# Tuning a nanobody against a GntR family regulator

The target was a GntR family transcriptional regulator from Lacticaseibacillus.

Target sequence: MELTVDFASTVPIYTQIRNAVIQAIADGRLKSSEVLPSVRALGSALGVNYHTVNKAYTQLADEGFITMRRGLGAMVAEQLPAVDPHFEAEVVPQMKALFTEAKVRTVDRQTLVALIDQVYDEGWHH

Starting nanobody, numbered sequentially along the chain: QVQLQESGGGLVQAGGSLRLSCAASGGTRSILAMAWFRQAPGKAREFAAGIWSDDGSTDYEDSVKGRFTISRDNAKNTMYLQMNSLKPEDTAVYYCAASRLFDDLPLSSLEYYDYWGKGTQVTVSS

Folding the sequences together gives this model.
């Protein structure tokens, strides 16, 4: 698994790592039950403090995307999280807020649909 | 932030028993392991007992094996150390420790634990 981070971005590094792992899962680059690099190994590879990587892994574990397997390390959850009351209560309103801002900024529907298609049909980087 | 609070220390005669408690709060869902370390006057902090959160398996330092029992009540986020057949050499400050690190280190490794309590004094008189 190959990840990159953008040190110039305003997005926190741990959020970039979290999003990159989710994207790798969505792209099939990380499969269910696949072992992730240790926080120290990934921190070294990315040039970031391993506590920052651990913050991302902790968040991914809290959200159900990864688990810790003793003797193997962090791994993609065998059963990935589904739509649930948390997703409906917390994630859907955030998506609606982003779409509402896009609507006010006169982004047309076709542009938003194209972005959705890109996520579902192809890997999304960045 | 995980916060740890020890209790149950005190003065006891050799051959006696004490039960230490460590209450965990703040971000406890992702705790992967907990342990007791102890520090006698003029000595380094050393491992006494540890327990994994996933399957409850334990490890003990040789000098306490058979006399100390570590356990955890996950519903209360509380770890216990039952100390029986206490000896004067068990006199130490006992520290509760917890790990949320997604690294494959043994329970006995001091570096594995990123959260520490303030400690509780155990004094065993002869």

All structures and binding outcomes described here were computed, not measured.

## Candidate 1

The predicted affinity of the Arg29→Asp, Arg100→Gly, Leu101→Phe variant decreased. In the binder's CDR3, the Arg100 backbone had hydrogen-bonded to target Asn54, while Leu101 lay against target Tyr50 and Asn54. The variant could not be placed reliably, perhaps because glycine loosened the loop. The starting design remained the parent sequence.

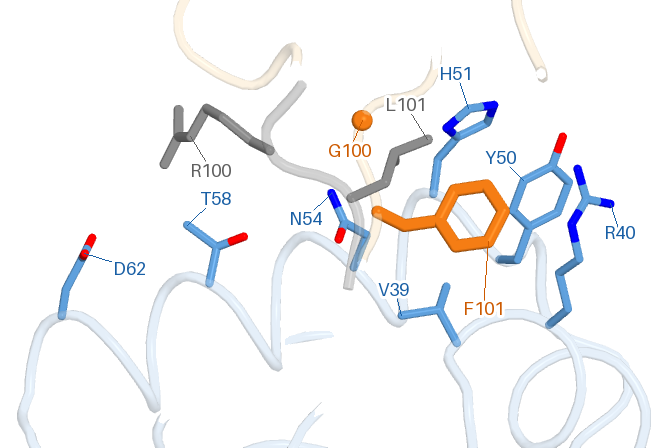
Leu101→Phe and Arg100→Gly near target Tyr50, Asn54 and Thr58, with old side chains gray, new ones orange and target residues blue. In every panel, a dashed line is a polar contact in that particular model; the description keeps to bonds found in a majority of the models.

## Candidate 2

Arg29→Leu, Asp55→Ser and Asp103→Leu were predicted to leave complex formation about unchanged. The binder's aspartates had formed salt bridges with target Arg70 and Arg40, respectively. Both bridges vanished, but Leu103 settled against target Arg40 and Tyr50, and new hydrogen bonds reached target Thr58 and Asp62, possibly compensating. The parent sequence was kept.

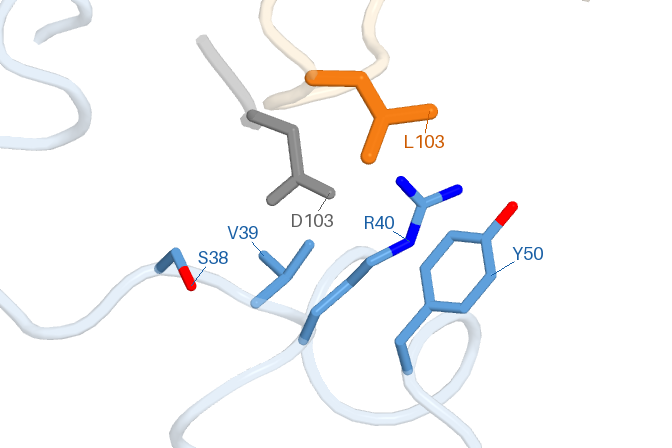
Asp103→Leu beside target Val39, Arg40 and Tyr50.

## Candidate 3

Next came Asp103→His with Leu105→Asp, which worsened modelled binding. Binder Asp103 had engaged target Arg40 and the Val39 backbone, whereas Leu105 only grazed that arginine. No dependable complex emerged, suggesting that an acid at 105 could not stand in for the one removed.

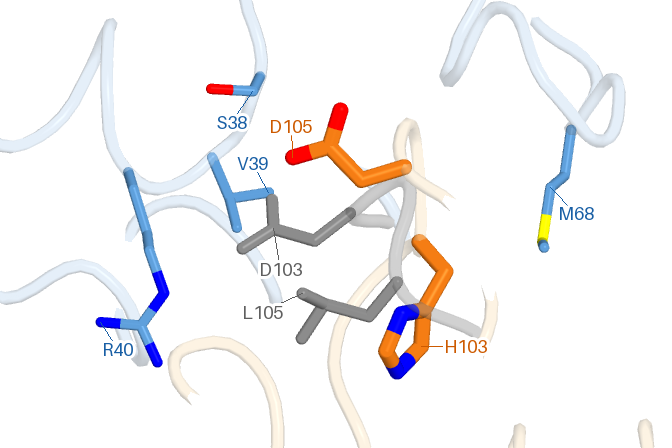
Asp103→His and Leu105→Asp near target Val39 and Arg40.

## Candidate 4

With Arg29→Ser, Trp52→Asn and Ser53→Phe, the binder was predicted to underperform the parent sequence. Of the replaced residues, only Trp52 had made steady contact, resting against target Arg70. Aromatic rings pair well with arginine, so that loss may have mattered, although the new geometry was uncertain.

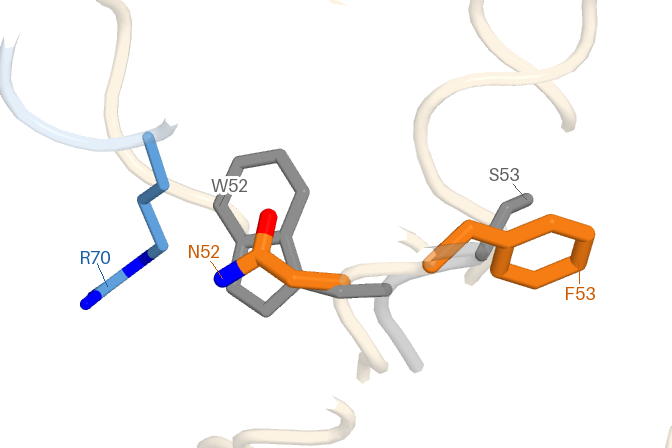
Trp52→Asn and Ser53→Phe beside target Arg70.

## Candidate 5

The computed affinity of the Trp52→Gln, Asp103→Asn variant fell, and no clear binding mode was found. Neutral amides replaced both the ring beside target Arg70 and the charge facing target Arg40. Either loss could have contributed.

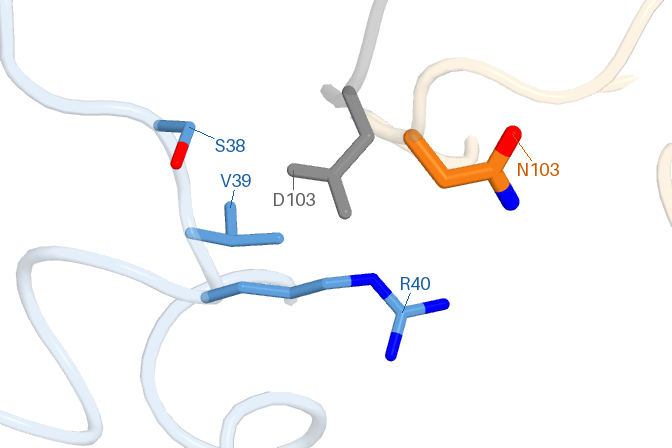
Asp103→Asn near target Ser38, Val39 and Arg40.

## Candidate 6

Arg100→Leu with Leu101→Val was predicted to disfavor complex formation. Binder Arg100 had bonded to target Asn54 through its backbone, which leucine could in principle also do, while the shorter valine might fall short of target Tyr50. Without a trustworthy structure, the cause stayed open.

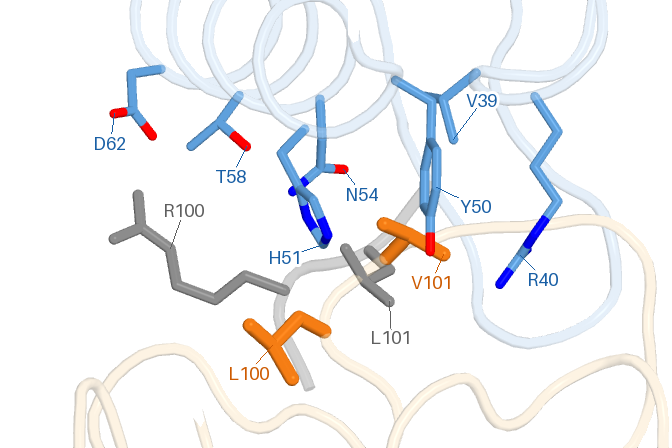
Leu101→Val and Arg100→Leu near target Tyr50, Asn54 and Thr58.

## Candidate 7

The next pair, Trp52→Phe and Asp55→Gly, weakened predicted binding and left the binder's placement unresolved. Both original CDR2 residues had held target Arg70. Since candidate 2 had tolerated losing the Asp55 salt bridge, the smaller ring or glycine's flexibility may have contributed.

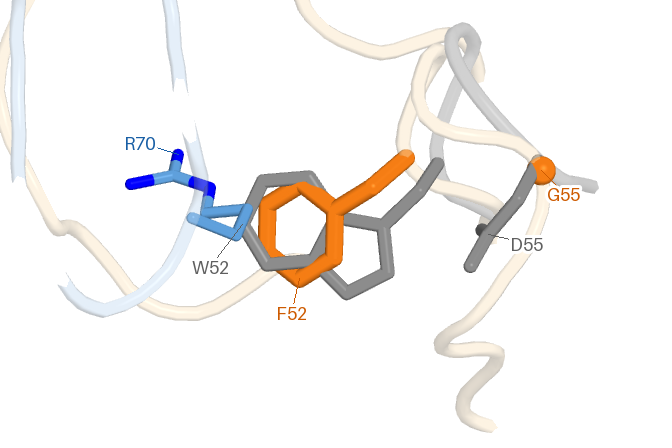
Trp52→Phe and Asp55→Gly around target Arg70.

## Candidate 8

Carrying Asp54→Glu and Ser57→Asn, the binder outperformed the parent sequence in the prediction. Asp54 had only brushed target Arg70, and the longer glutamate also reached lightly toward target Met68 and Arg69. Asn57 packed against target Arg70 where serine had hydrogen-bonded. Elsewhere, binder Trp52 and Asp104 gained packing with target Met68 and Leu72, respectively, suggesting a closer fit. Both mutations entered the parent sequence.

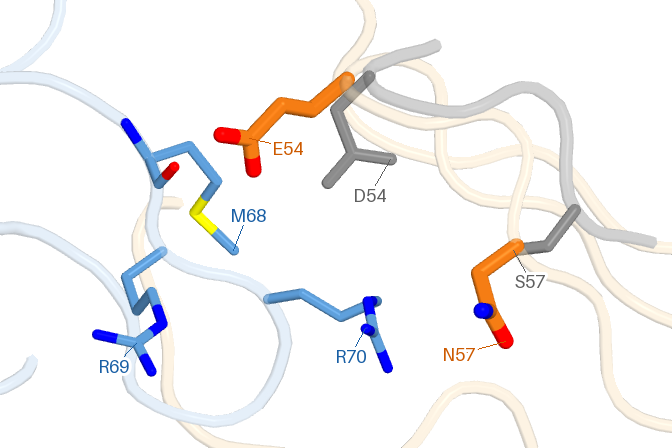
Asp54→Glu and Ser57→Asn near target Met68, Arg69 and Arg70.

## Candidate 9

The predicted affinity of the Asp103→Glu, Asp104→Glu variant rose greatly. Binder Glu103 kept the salt bridge to target Arg40 and now also lay against it. Position 104 left target Leu72 to pack against target Arg70 and hydrogen-bond to the Gly71 backbone.

An extra methylene apparently gave these acids useful reach without altering their charge. CDR1 also gained contacts with target Thr58 and Asp62, although some others faded, including binder Leu101 against target Tyr50. Both mutations were carried forward.

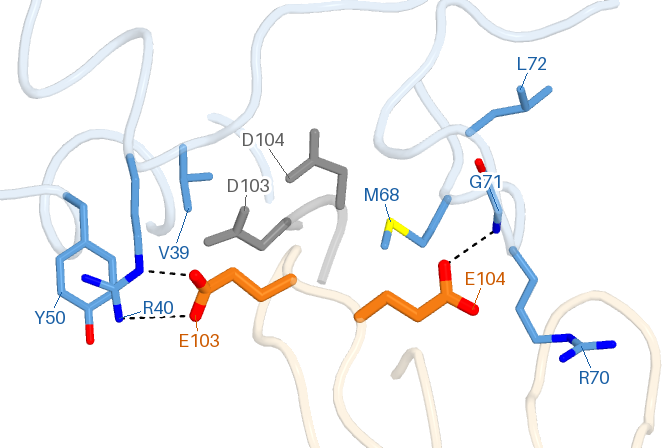
Asp103→Glu and Asp104→Glu near target Arg40, Arg70, Gly71 and Leu72.

## Candidate 10

Arg29→Lys, Phe102→Met and Glu103→Gln were expected to disfavor complex formation strongly. Binder Arg29 had rested on target Asp62, and Phe102 had filled a largely hydrophobic pocket of target Tyr57, Thr58, Ala61, Ile66, Met68 and Ala74. No reliable complex was obtained. Flexible methionine may have filled that pocket poorly, and glutamine could not form a salt bridge with target Arg40.

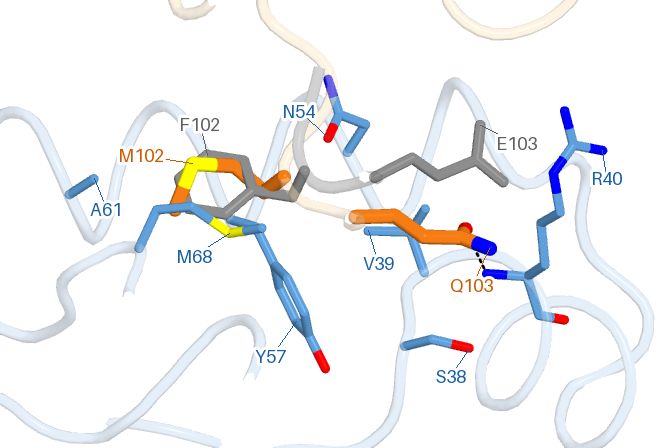
Phe102→Met and Glu103→Gln near target Arg40, Tyr57 and Met68.

## Candidate 11

Next came Gly27→Thr, Arg29→Trp and Ser30→Tyr in CDR1, which improved modelled binding. Binder Ser30 had contacted target Thr58 and Asp62. Tyrosine kept the backbone hydrogen bond to target Asp62, spread across target Ala61, Asp62 and Thr67, and hydrogen-bonded to the target's Met68 backbone.

Thr27 and Trp29 made little contact, so the hydroxyl-tipped ring was the likeliest contributor, though it was not tested alone. All three mutations joined the parent sequence.

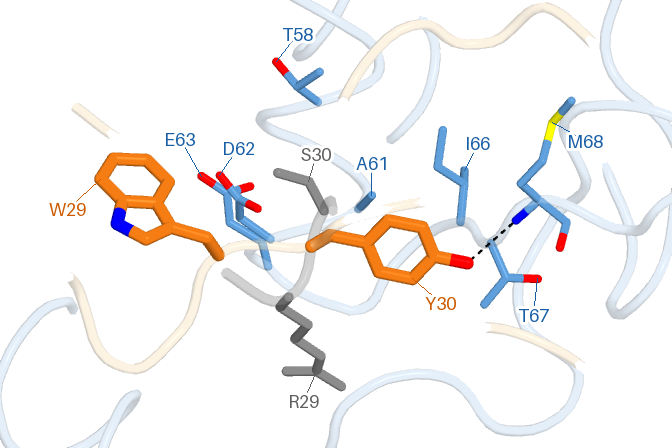
Ser30→Tyr and Arg29→Trp near target Ala61, Asp62, Thr67 and Met68.

## Candidate 12

With the reversions Tyr30→Ser and Asn57→Ser, the binder was predicted to fall far below the parent sequence. Ser57 recovered its hydrogen bond to target Arg70, but Ser30 made no lasting contact, and binder Arg100 lost a salt bridge to target Asp62. Tyrosine may therefore have helped seat neighboring residues too.

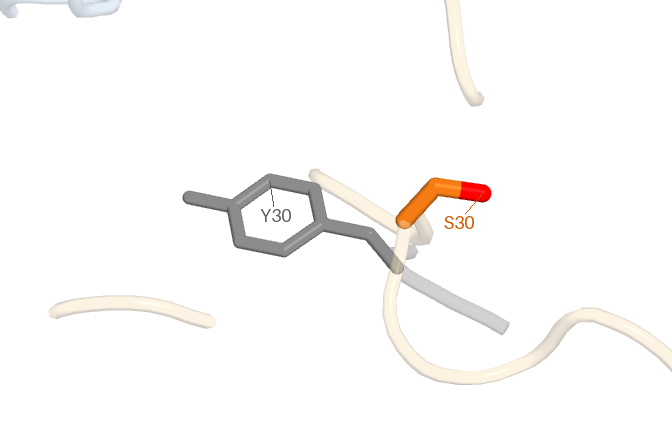
Tyr30→Ser with the old binder laid onto the new pose and no target residue near enough to draw.

## Candidate 13

The computed affinity of the Tyr30→Leu, Glu103→Tyr variant dropped sharply. Leucine lacked a hydroxyl to offer the target's Met68 backbone, and tyrosine lacked the charge to pair with target Arg40. These were plausible causes, but the modelled complex was too uncertain to confirm them.

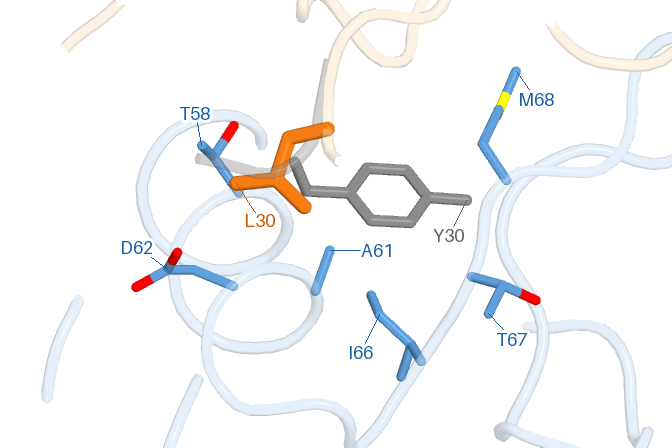
Tyr30→Leu near target Ala61, Asp62, Thr67 and Met68.

## Candidate 14

Arg100→Ala with Phe102→Ser was predicted to disfavor complex formation heavily, and no convincing arrangement emerged. Binder Arg100 had lain against target Thr58 and paired with target Asp62. Alanine removed that charge, while small, polar serine presumably left the pocket beside target Tyr57 unfilled.

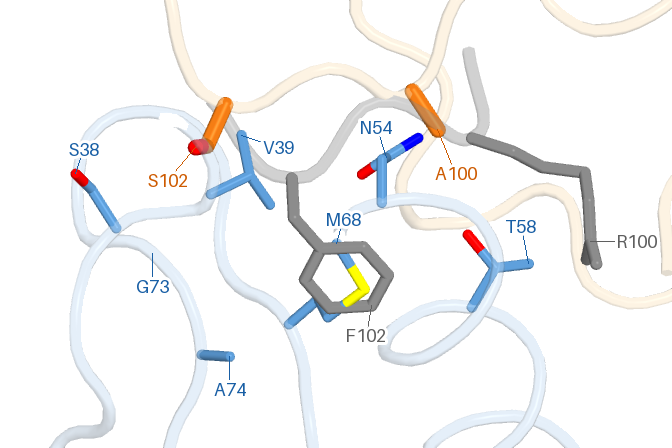
Phe102→Ser and Arg100→Ala near target Asn54, Thr58, Met68 and Ala74.

## Candidate 15

Then came Leu32→Ile, Leu101→Phe and Phe102→Ile, which greatly worsened predicted binding. Binder Ile32 still met target Met68, and Phe101 gained packing against target Val39, Tyr50 and Asn54. However, Ile102 no longer reached target Thr58, Ala61 or Ile66, and binder Tyr30 lost its hydrogen bonds. These losses apparently outweighed even new salt bridges to target Arg40 and Arg70.

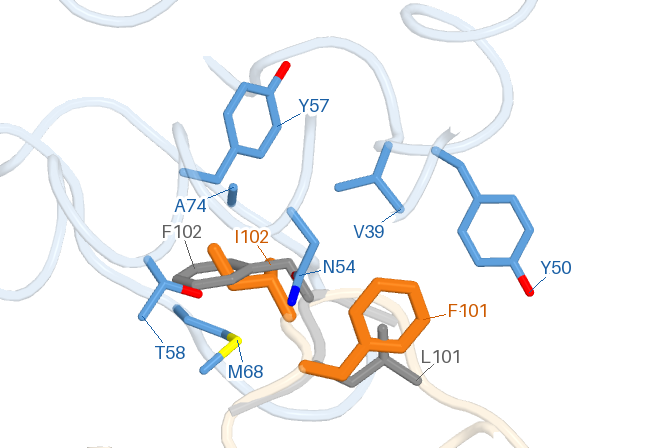
Phe102→Ile and Leu101→Phe near target Tyr50, Asn54, Tyr57 and Met68.

## Candidate 16

Bearing Tyr30→Ser, Leu32→Phe and Asn57→Ser, the binder trailed the parent sequence by a wide predicted margin and had no well-defined position. Binder Leu32 had rested against target Met68. A larger side chain there did not rescue the reversions of candidate 12, and its own effect remained unclear.

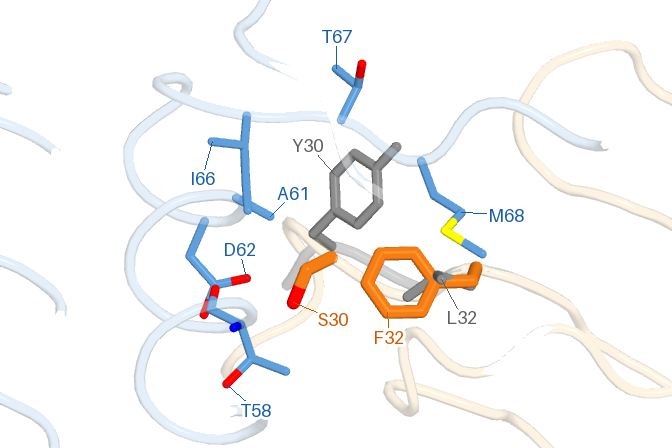
Tyr30→Ser and Leu32→Phe near target Asp62, Thr67 and Met68, with the variant laid onto the earlier design's pose.

## Candidate 17

The predicted affinity of the Tyr30→Leu, Phe102→Tyr variant decreased steeply. Binder Leu30 touched target Thr58 and Asp62 but made no hydrogen bonds. Tyr102 kept its backbone bond to target Asn54 yet lost target Ile66 and Ala74, perhaps because its hydroxyl suited that nonpolar surface poorly. Binder Arg100 also lost its salt bridge to target Asp62.

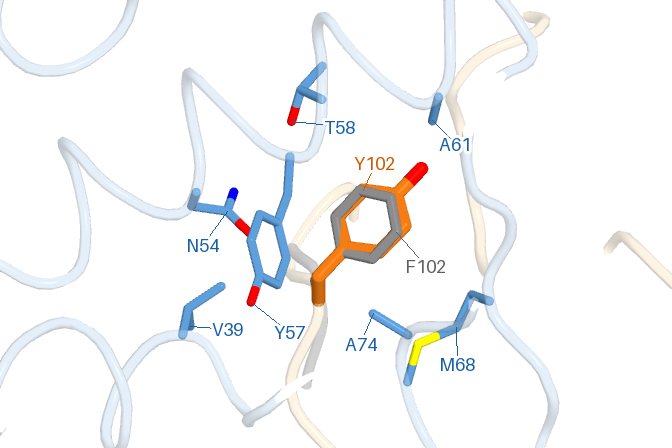
Phe102→Tyr near target Asn54, Tyr57, Met68 and Ala74.

## What the target wants from a binder

Candidate 11 was the best design, combining Gly27→Thr, Arg29→Trp, Ser30→Tyr, Asp54→Glu, Ser57→Asn, Asp103→Glu and Asp104→Glu. Its predicted binding was far better than the starting nanobody's, and its interface was modelled with moderate confidence.

Final sequence: QVQLQESGGGLVQAGGSLRLSCAASGTTWYILAMAWFRQAPGKAREFAAGIWSEDGNTDYEDSVKGRFTISRDNAKNTMYLQMNSLKPEDTAVYYCAASRLFEELPLSSLEYYDYWGKGTQVTVSS

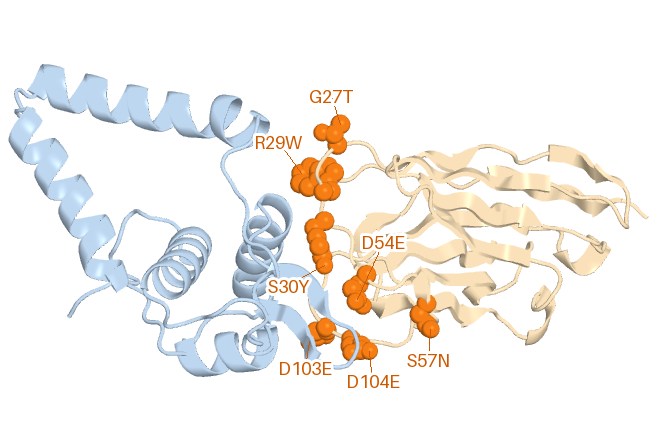
The final complex, with the target pale blue, the binder pale orange and side chains that differ from the start as orange spheres.

The predictions favored two aromatic anchors on the binder: Phe102 in the pocket around target Tyr57 and Met68, and Tyr30 packing beside target Asp62 while bonding to the Met68 backbone. Around them, they favored long, complementary charges, with Glu103 facing target Arg40 and Arg100 facing target Asp62. The target's Arg69–Gly71 stretch was best matched by binder Trp52, Asn57 and acids at 54, 55 and 104.

The predictions argued against replacing Phe102 or Tyr30, even with other hydrophobic residues, and against shrinking Trp52 or Arg100. Removing the acid at 103 usually accompanied poorer results, although leucine was tolerated in one combination. Because mutations always came in groups, each single-position preference remains an inference.